User: My target is a bacterial carbonic anhydrase: MSHGKFASLITCMDGRVQNAGNEFMKKTFNVDYVDVITEPGPNKILSENNLNAIVDNIYKRVDVSVFSHGSDVIAVAGHYDCAGNPVNKETQDIQTANAAKLIKAKFPDKKVIGLWIDKDFKTAEIIYTAE

The starting design is an antibody Fv: VH: DVQLQESGPSLVKPSQTLSLTCSVTGDSVTSDAWSWIRKFPGNRLEYMGFVNIKGKTHYNPSLKSRISITRDTSKNQYYLDLNSVTTEDTATYYCANVLLDYWGQGTLVTVSA VL: DIVLTQSPATLSVTPGNSVSLSCRASQSIYSFLHWYQQKSHESPRLLIKYASTRVSGIPSRFSGSGSGTDFTLSINSVETEDFGMYFCQQAQGSRFTFGGGTKLEIK

A model of the two together, with the target as the first chain:
Amino acid sequence: MSHGKFASLITCMDGRVQNAGNEFMKKTFNVDYVDVITEPGPNKILSENNLNAIVDNIYKRVDVSVFSHGSDVIAVAGHYDCAGNPVNKETQDIQTANAAKLIKAKFPDKKVIGLWIDKDFKTAEIIYTAE
Amino acid sequence: DVQLQESGPSLVKPSQTLSLTCSVTGDSVTSDAWSWIRKFPGNRLEYMGFVNIKGKTHYNPSLKSRISITRDTSKNQYYLDLNSVTTEDTATYYCANVLLDYWGQGTLVTVSA
Amino acid sequence: DIVLTQSPATLSVTPGNSVSLSCRASQSIYSFLHWYQQKSHESPRLLIKYASTRVSGIPSRFSGSGSGTDFTLSINSVETEDFGMYFCQQAQGSRFTFGGGTKLEIK
Repeated sequence: MSHGKFASLITCMDGRVQNAGNEFMKKTFNVDYVDVITEPGPNKILSENNLNAIVDNIYKRVDVSVFSHGSDVIAVAGHYDCAGNPVNKETQDIQTANAAKLIKAKFPDKKVIGLWIDKDFKTAEIIYTAE
Repeated sequence: DVQLQESGPSLVKPSQTLSLTCSVTGDSVTSDAWSWIRKFPGNRLEYMGFVNIKGKTHYNPSLKSRISITRDTSKNQYYLDLNSVTTEDTATYYCANVLLDYWGQGTLVTVSA
Repeated sequence: DIVLTQSPATLSVTPGNSVSLSCRASQSIYSFLHWYQQKSHESPRLLIKYASTRVSGIPSRFSGSGSGTDFTLSINSVETEDFGMYFCQQAQGSRFTFGGGTKLEIK
């Protein structure tokens, strides 16, 4: 009996970013639950646009969030000090935007955004909104 | 393991409602989204629609005025109703999860006078 | 709707030979295409997802390639259990559509 509104968040497995990402999604989109899909540095993984089992599984989990739970908003996040993607914010934002474009291509009727979770591990900001 | 089994009439007259049941075992009907697909003579497949875990439905627009997908959580079943059928609705009907990982065995429904 | 055109409609092959099945989309669907096999009196079986990712348990003689609008399913050294129907399915958005199928039959 899953009542309420869901959003989908693709984010790093890093424990420091989990609260910030979830709270941002709930507050910003007025949703009750956030389906969290993690990999180490998933913005990099998706932006590379490689066909592999990891990418497949990310898309499958997003599919569950969209089709089974009814999520209308999907976010992909980069974050400060990411071991799985050890590059600067400027590079991460490009990767995050490219990942969001690919997600939007799969779900053209959904709102898709890119997030940055900053060095305090509390502040999240939208760095890209896919058209 | 999840198993899906279609049941219902094999023959329906034109203008009637085609009603099918999918019995779900190995999972709760509220734990996933569930769909109906049909295969026409000549092997054309059509995705008919689905119901999500909240009971919200999405239907193929070509069927939207005629199709209804519902659930009964106490029986762990979901249903297809297709109104005002014609001979062109003759097909093998499958239940499946929304992403088509698991399919039922299929049931042939013939629409004829 | 995104139309998927499969060719050829029927493909006759002697076991041991290799074949390629074509699926073309009416617009770019990136890599969001799946391949299914359906043998007589059976349900469809997912073979390849996302154009090229073989599902666990599917023999390595099956492979998929392509992106955008043109996709190929290849079967190297066809075996007798491979005969049947093959369908592509696009998974872009929520309005899933299927190709018309290719029948793989013994020559």

How does it sit on the target?

Model: Every structure and binding outcome here is predicted, not measured. Numbering is sequential along each chain; binder residues are marked heavy or light, and unmarked ones are the target's.

The heavy chain gathers around F67 and S68 at the end of a helix. The light chain covers D56 and Y59 earlier in that helix and reaches A105 and K106 on another.

User: True or false: heavy V98M + light Y30L + light S94T strengthens predicted binding.

Model: False; predicted binding gets far weaker. Originally, heavy V98 in CDR-H3 and light S94 in CDR-L3 rest against F67, while light Y30 in CDR-L1 meets A105. The variant cannot be placed reliably, so contacts cannot single out a cause.

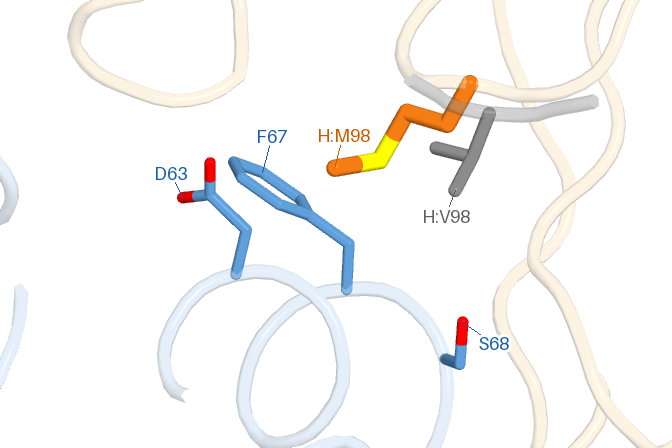
Heavy V98M laid onto the earlier pose near D63, F67 and S68, with the old side chain gray, the new one orange and target residues blue. In every panel, a dashed line is a polar contact in that particular model; the discussion ignores those that don't recur across predictions.

User: Should heavy D101Y bind worse than the running best?

Model: Yes, it is predicted to bind worse. The CDR-H3 aspartate only grazes K60, whereas tyrosine lies against it. Losing a negative charge near lysine may cost more than the added contact returns.

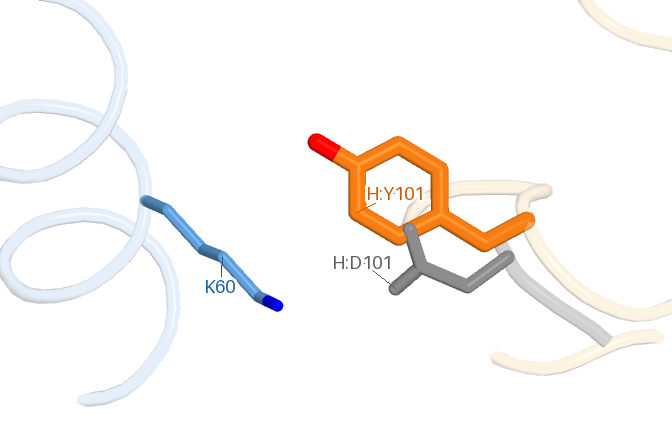
Heavy D101Y beside K60.

User: Claim: light Q92I and the running best should bind about equally. True or false?

Model: False; the variant is predicted to bind better and becomes the running best. In CDR-L3, glutamine touches A105 and hydrogen-bonds to its backbone; isoleucine settles against P108 instead. That nonpolar pairing apparently outweighs losing both the bond and light S94's contact with F67.

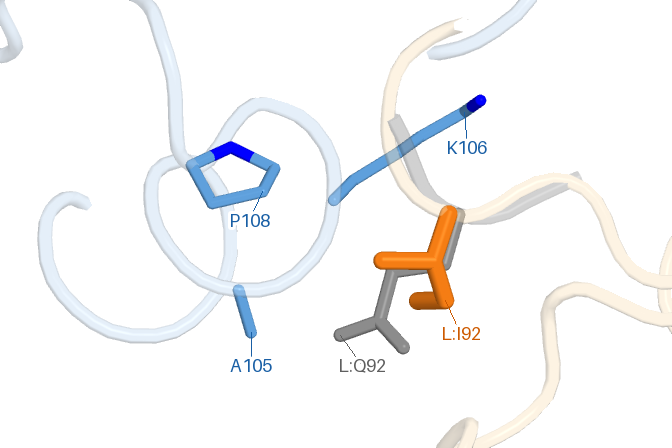
Light Q92I with A105, K106 and P108.

User: True or false: adding light T53V should strengthen binding.

Model: True, predicted binding improves, and the substitution is kept. This CDR-L2 position trades a hydrogen bond to D56 for packing against L51, N52 and D56, suggesting that a nonpolar group fits better. Elsewhere, heavy K54 bonds to the G4 backbone, light S31 meets L51, light F32 meets A105, and light K49 escapes the like charge of K60.

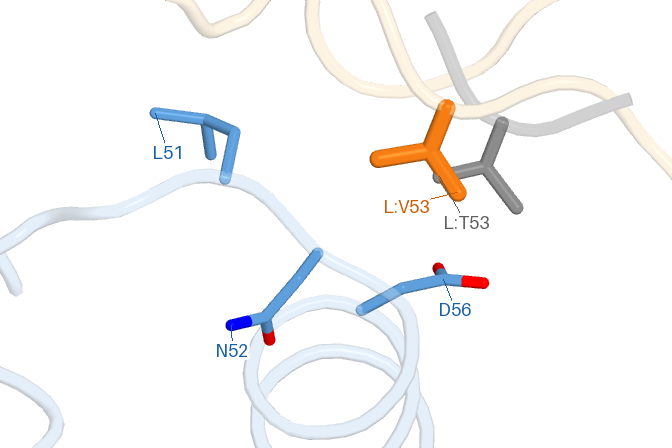
Light T53V with L51, N52 and D56.

User: Would you expect heavy K54N + heavy V98I + light F32Y to bind worse?

Model: No, it is expected to bind better, and all three carry forward. Heavy N54 in CDR-H2 preserves the contacts with H3 and G4, and heavy I98 stays against F67. Light Y32 in CDR-L1 keeps the ring against Y59, A105 and K106, adding hydrogen bonds to Y59 and the L102 backbone.

Heavy A33 gains a backbone bond to S68, heavy I53 reaches F6, heavy L99 exchanges F67 for K60, and light Y50 loses its bond to D63. This variant alone cannot apportion the credit.

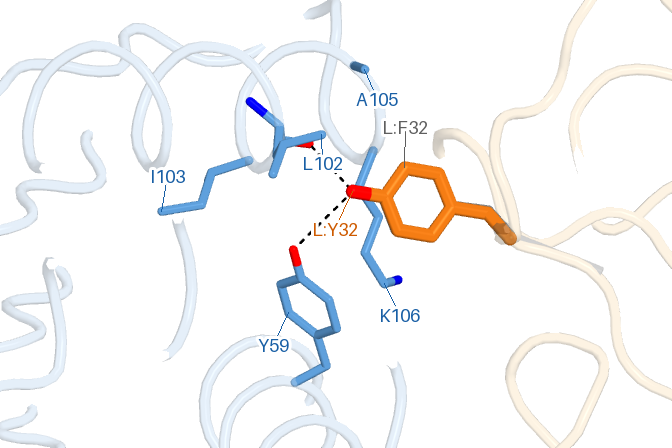
Light F32Y with Y59, L102, A105 and K106.

User: Is light A91E predicted to bind about as well as the running best?

Model: No, predicted binding is far worse. The CDR-L3 alanine bonds to K106 through its backbone. Glutamate forms a salt bridge with K106 instead but also approaches D63. Repulsion between the acids probably dominates, even though light Y50 regains its bond to D63.

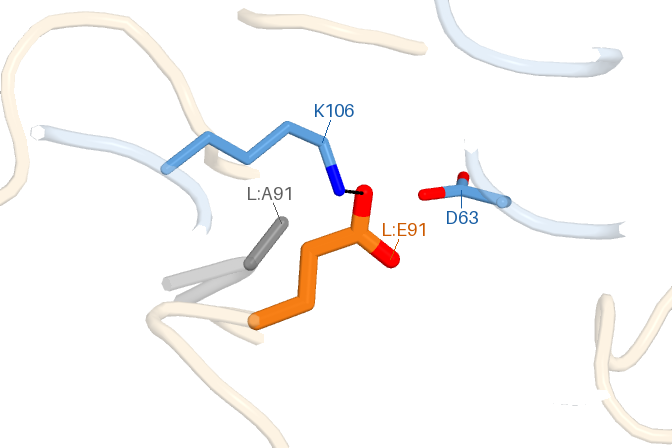
Light A91E with D63 and K106.

User: True or false: heavy L99Y strengthens modelled binding.

Model: False; modelled binding weakens. Leucine in CDR-H3 lies against K60 and D63; tyrosine touches D63 and V64 and bonds to S68. Heavy I53 loses F6 and light A91 loses its K106 bond, so the larger ring may unsettle both chains.

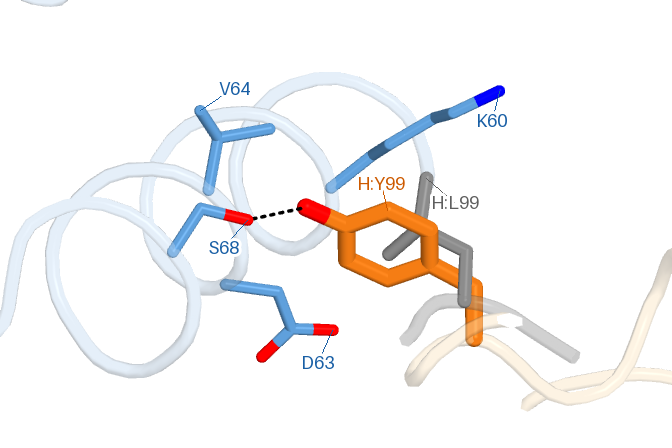
Heavy L99Y with K60, D63, V64 and S68.

User: Should heavy T30I bind worse than the running best?

Model: No, the prediction is about the same, and it is not kept. This CDR-H1 threonine has no lasting target contact, and isoleucine merely brushes H3, presumably too lightly to matter.

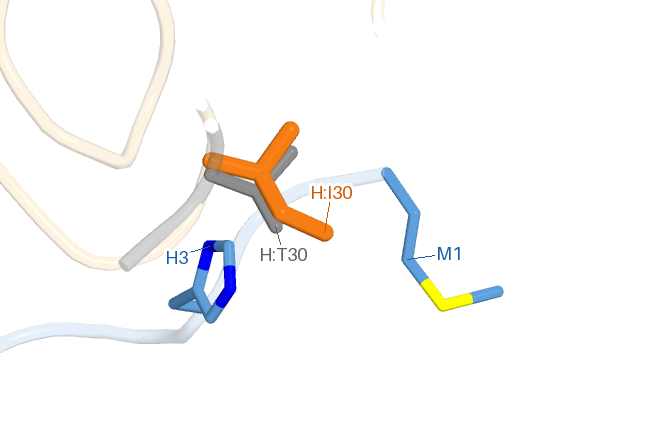
Heavy T30I near M1 and H3.

User: Claim: heavy D32P + light Y32W + light Y50G should match the running best.

Model: False; it is predicted to bind far worse. Proline in CDR-H1 gives up heavy D32's hydrogen bond to S68. Light W32 still touches Y59 and K106 but loses A105 and the tyrosine's hydrogen bonds. Glycine in CDR-L2 removes a ring spanning L51, D56, Y59 and K106, and hardly reaches L51. Any of these losses could contribute.

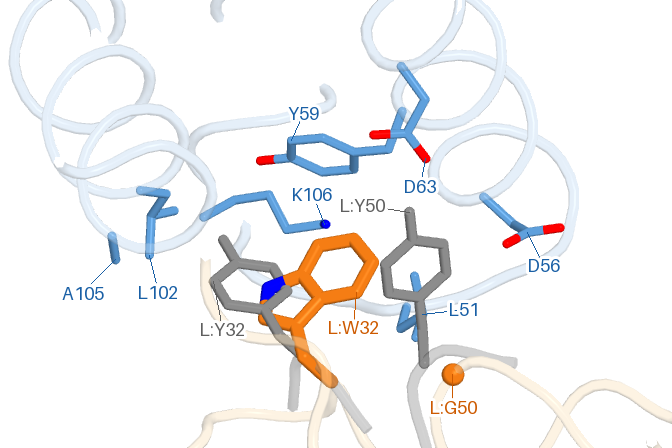
Light Y32W + light Y50G with L51, D56, Y59 and K106.

User: True or false: light G93A should strengthen binding.

Model: False; predicted binding falls sharply. The CDR-L3 glycine bonds backbone to backbone with K106, while alanine holds no stable contact. The loop may need glycine's small size or unusual backbone angles to approach.

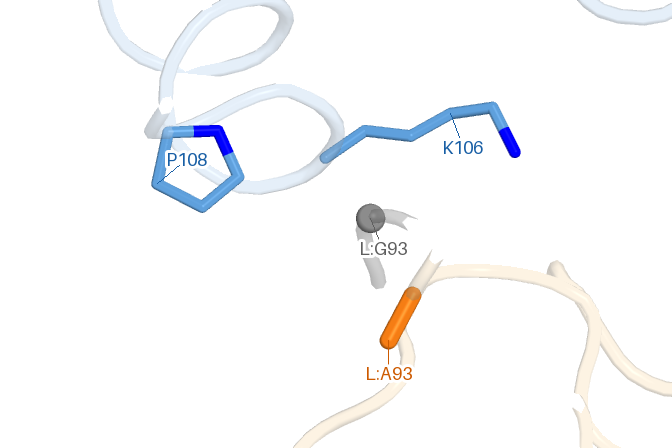
Light G93A near K106 and P108.

User: Is heavy T30I + heavy N52L + light Y30I expected to bind worse?

Model: Yes, far worse in the prediction. In the running best, heavy N52 in CDR-H2 meets S68, and light Y30 covers L102 and A105. The variant has no dependable pose to inspect. Since heavy T30I alone changes little, suspicion falls on the other two.

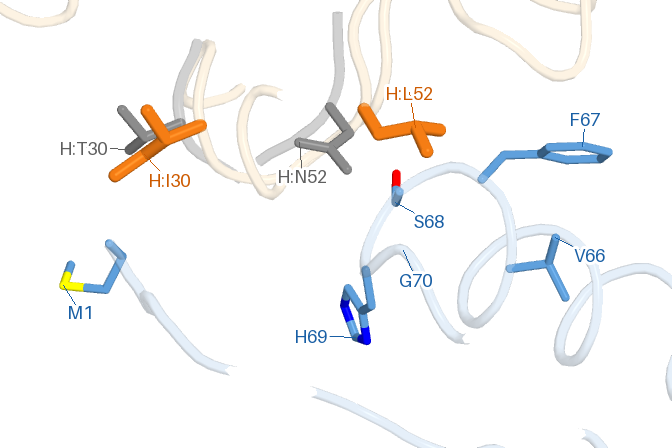
Heavy N52L + heavy T30I laid onto the earlier pose near M1, F67, S68 and H69.

User: Claim: light Y32E leaves predicted binding about equal.

Model: False; predicted binding is much weaker. Its placement is uncertain, but glutamate probably cannot replace a ring's packing against Y59, A105 and K106, even with lysine nearby.

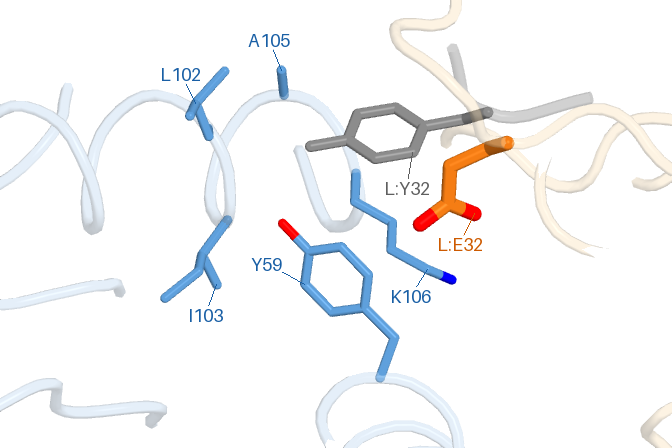
Light Y32E laid onto the earlier pose near Y59, L102, A105 and K106.

User: True or false: light I92W improves computed binding.

Model: False; computed binding is far weaker. Isoleucine fits against P108, whereas the tryptophan variant finds no trustworthy placement. The site may welcome a nonpolar side chain only up to a certain size.

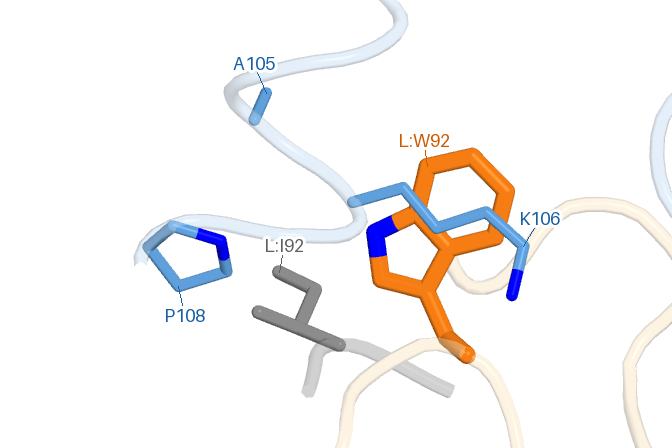
Light I92W with A105, K106 and P108.

User: Should heavy N54H + light Y30W + light Y32V bind worse?

Model: Yes, predicted binding is worse. Heavy H54 keeps H3, adds F6 and moves its hydrogen bond from the G4 backbone to that of H69. Light W30 leaves A105 and spreads over N49, L51, Y59 and L102. Light V32 retains only K106, which gains a bond from light Y50 but loses light A91's. Removing the light Y32 ring may outweigh the gains, though that change is not isolated.

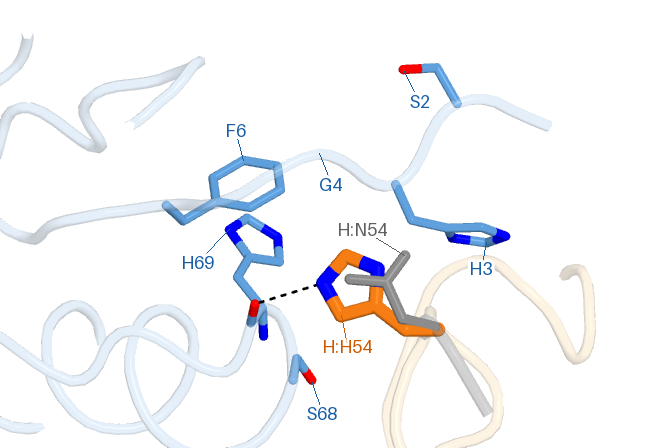
Heavy N54H with H3, G4, F6 and H69.

User: Claim: heavy N54P + light Y50P + light F96Y and the running best should bind about equally.

Model: False; the variant is predicted to bind far worse. It alters heavy N54 at H3 and G4, light Y50 at the Y59 patch, and light F96 in CDR-L3 at F67. The new contacts are uncertain; the prolines might distort their loops.

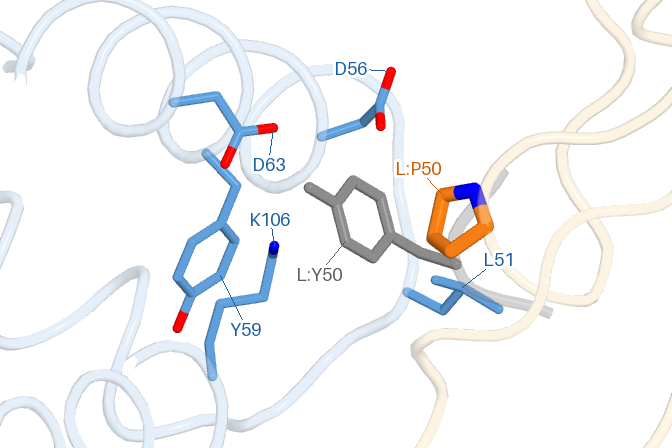
Light Y50P with L51, D56, Y59 and K106.

User: True or false: light Y50V should strengthen binding.

Model: False; predicted binding drops steeply. Valine only skims L51 and D56 and misses Y59 and K106. Although heavy N54 gains S2, light Y32 loses Y59 and A105, suggesting that the light Y50 ring also supports its neighbour.

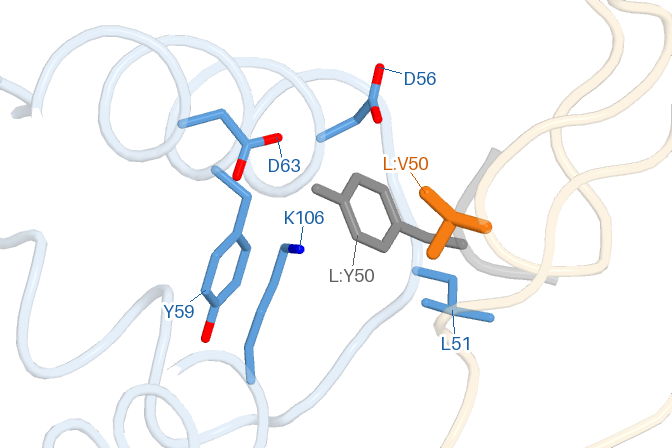
Light Y50V with L51, D56, Y59 and K106.

User: Should light Y32F bind worse than the running best?

Model: No, predicted binding is about the same, and tyrosine stays. Phenylalanine loses the hydrogen bonds but still lies against Y59, A105 and K106. The ring therefore seems to matter more than the hydroxyl, and the earlier gain probably owes more to heavy K54N, heavy V98I or both.

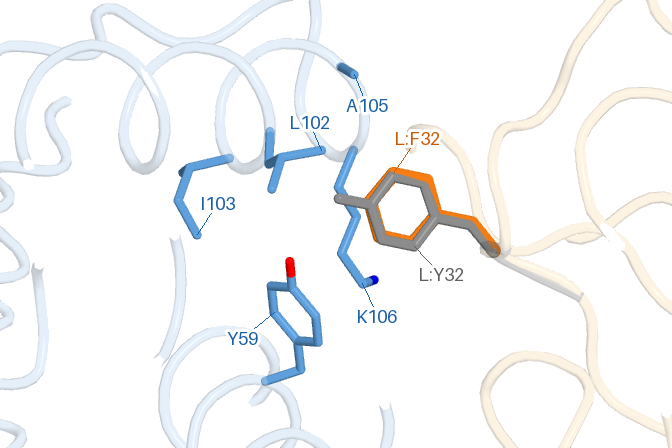
Light Y32F with Y59, L102, A105 and K106.

User: Which design is best overall?

Model: It carries heavy K54N + heavy V98I + light F32Y + light T53V + light Q92I, with a confidently modelled interface and far better predicted binding than the start.

Its sequence is: VH: DVQLQESGPSLVKPSQTLSLTCSVTGDSVTSDAWSWIRKFPGNRLEYMGFVNINGKTHYNPSLKSRISITRDTSKNQYYLDLNSVTTEDTATYYCANILLDYWGQGTLVTVSA VL: DIVLTQSPATLSVTPGNSVSLSCRASQSIYSYLHWYQQKSHESPRLLIKYASVRVSGIPSRFSGSGSGTDFTLSINSVETEDFGMYFCQQAIGSRFTFGGGTKLEIK

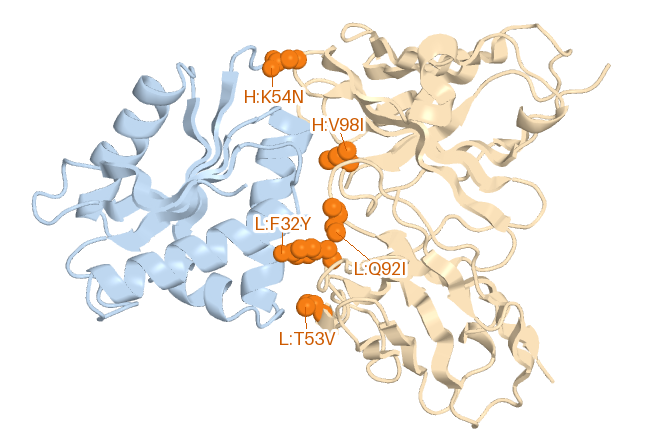
The whole final complex, with the target pale blue, the binder pale orange and side chains that differ from the start as orange spheres.

User: What does this target want from a binder?

Model: The predictions favor aromatic rings at light 32 and light 50 around Y59 and K106, with phenylalanine or tyrosine serving at light 32. They favor modest branched nonpolar side chains nearby: light V53 by N52 and D56, and light I92 against P108. Light A91 and light G93 are best left small, offering their backbones to K106.

Around F67, the best design uses nonpolar heavy F50, heavy I98 and light F96, while heavy D32, heavy A33 and heavy I53 hydrogen-bond to S68 and heavy N54 to G4. None of these is tested alone.

The predictions disfavor glutamate at light 32 or light 91, bulky rings at light 92 or heavy 99, shrinking light Y50, and trading heavy D101's charge for tyrosine. They generally reward preserving close packing and backbone bonds over simply adding polar contacts.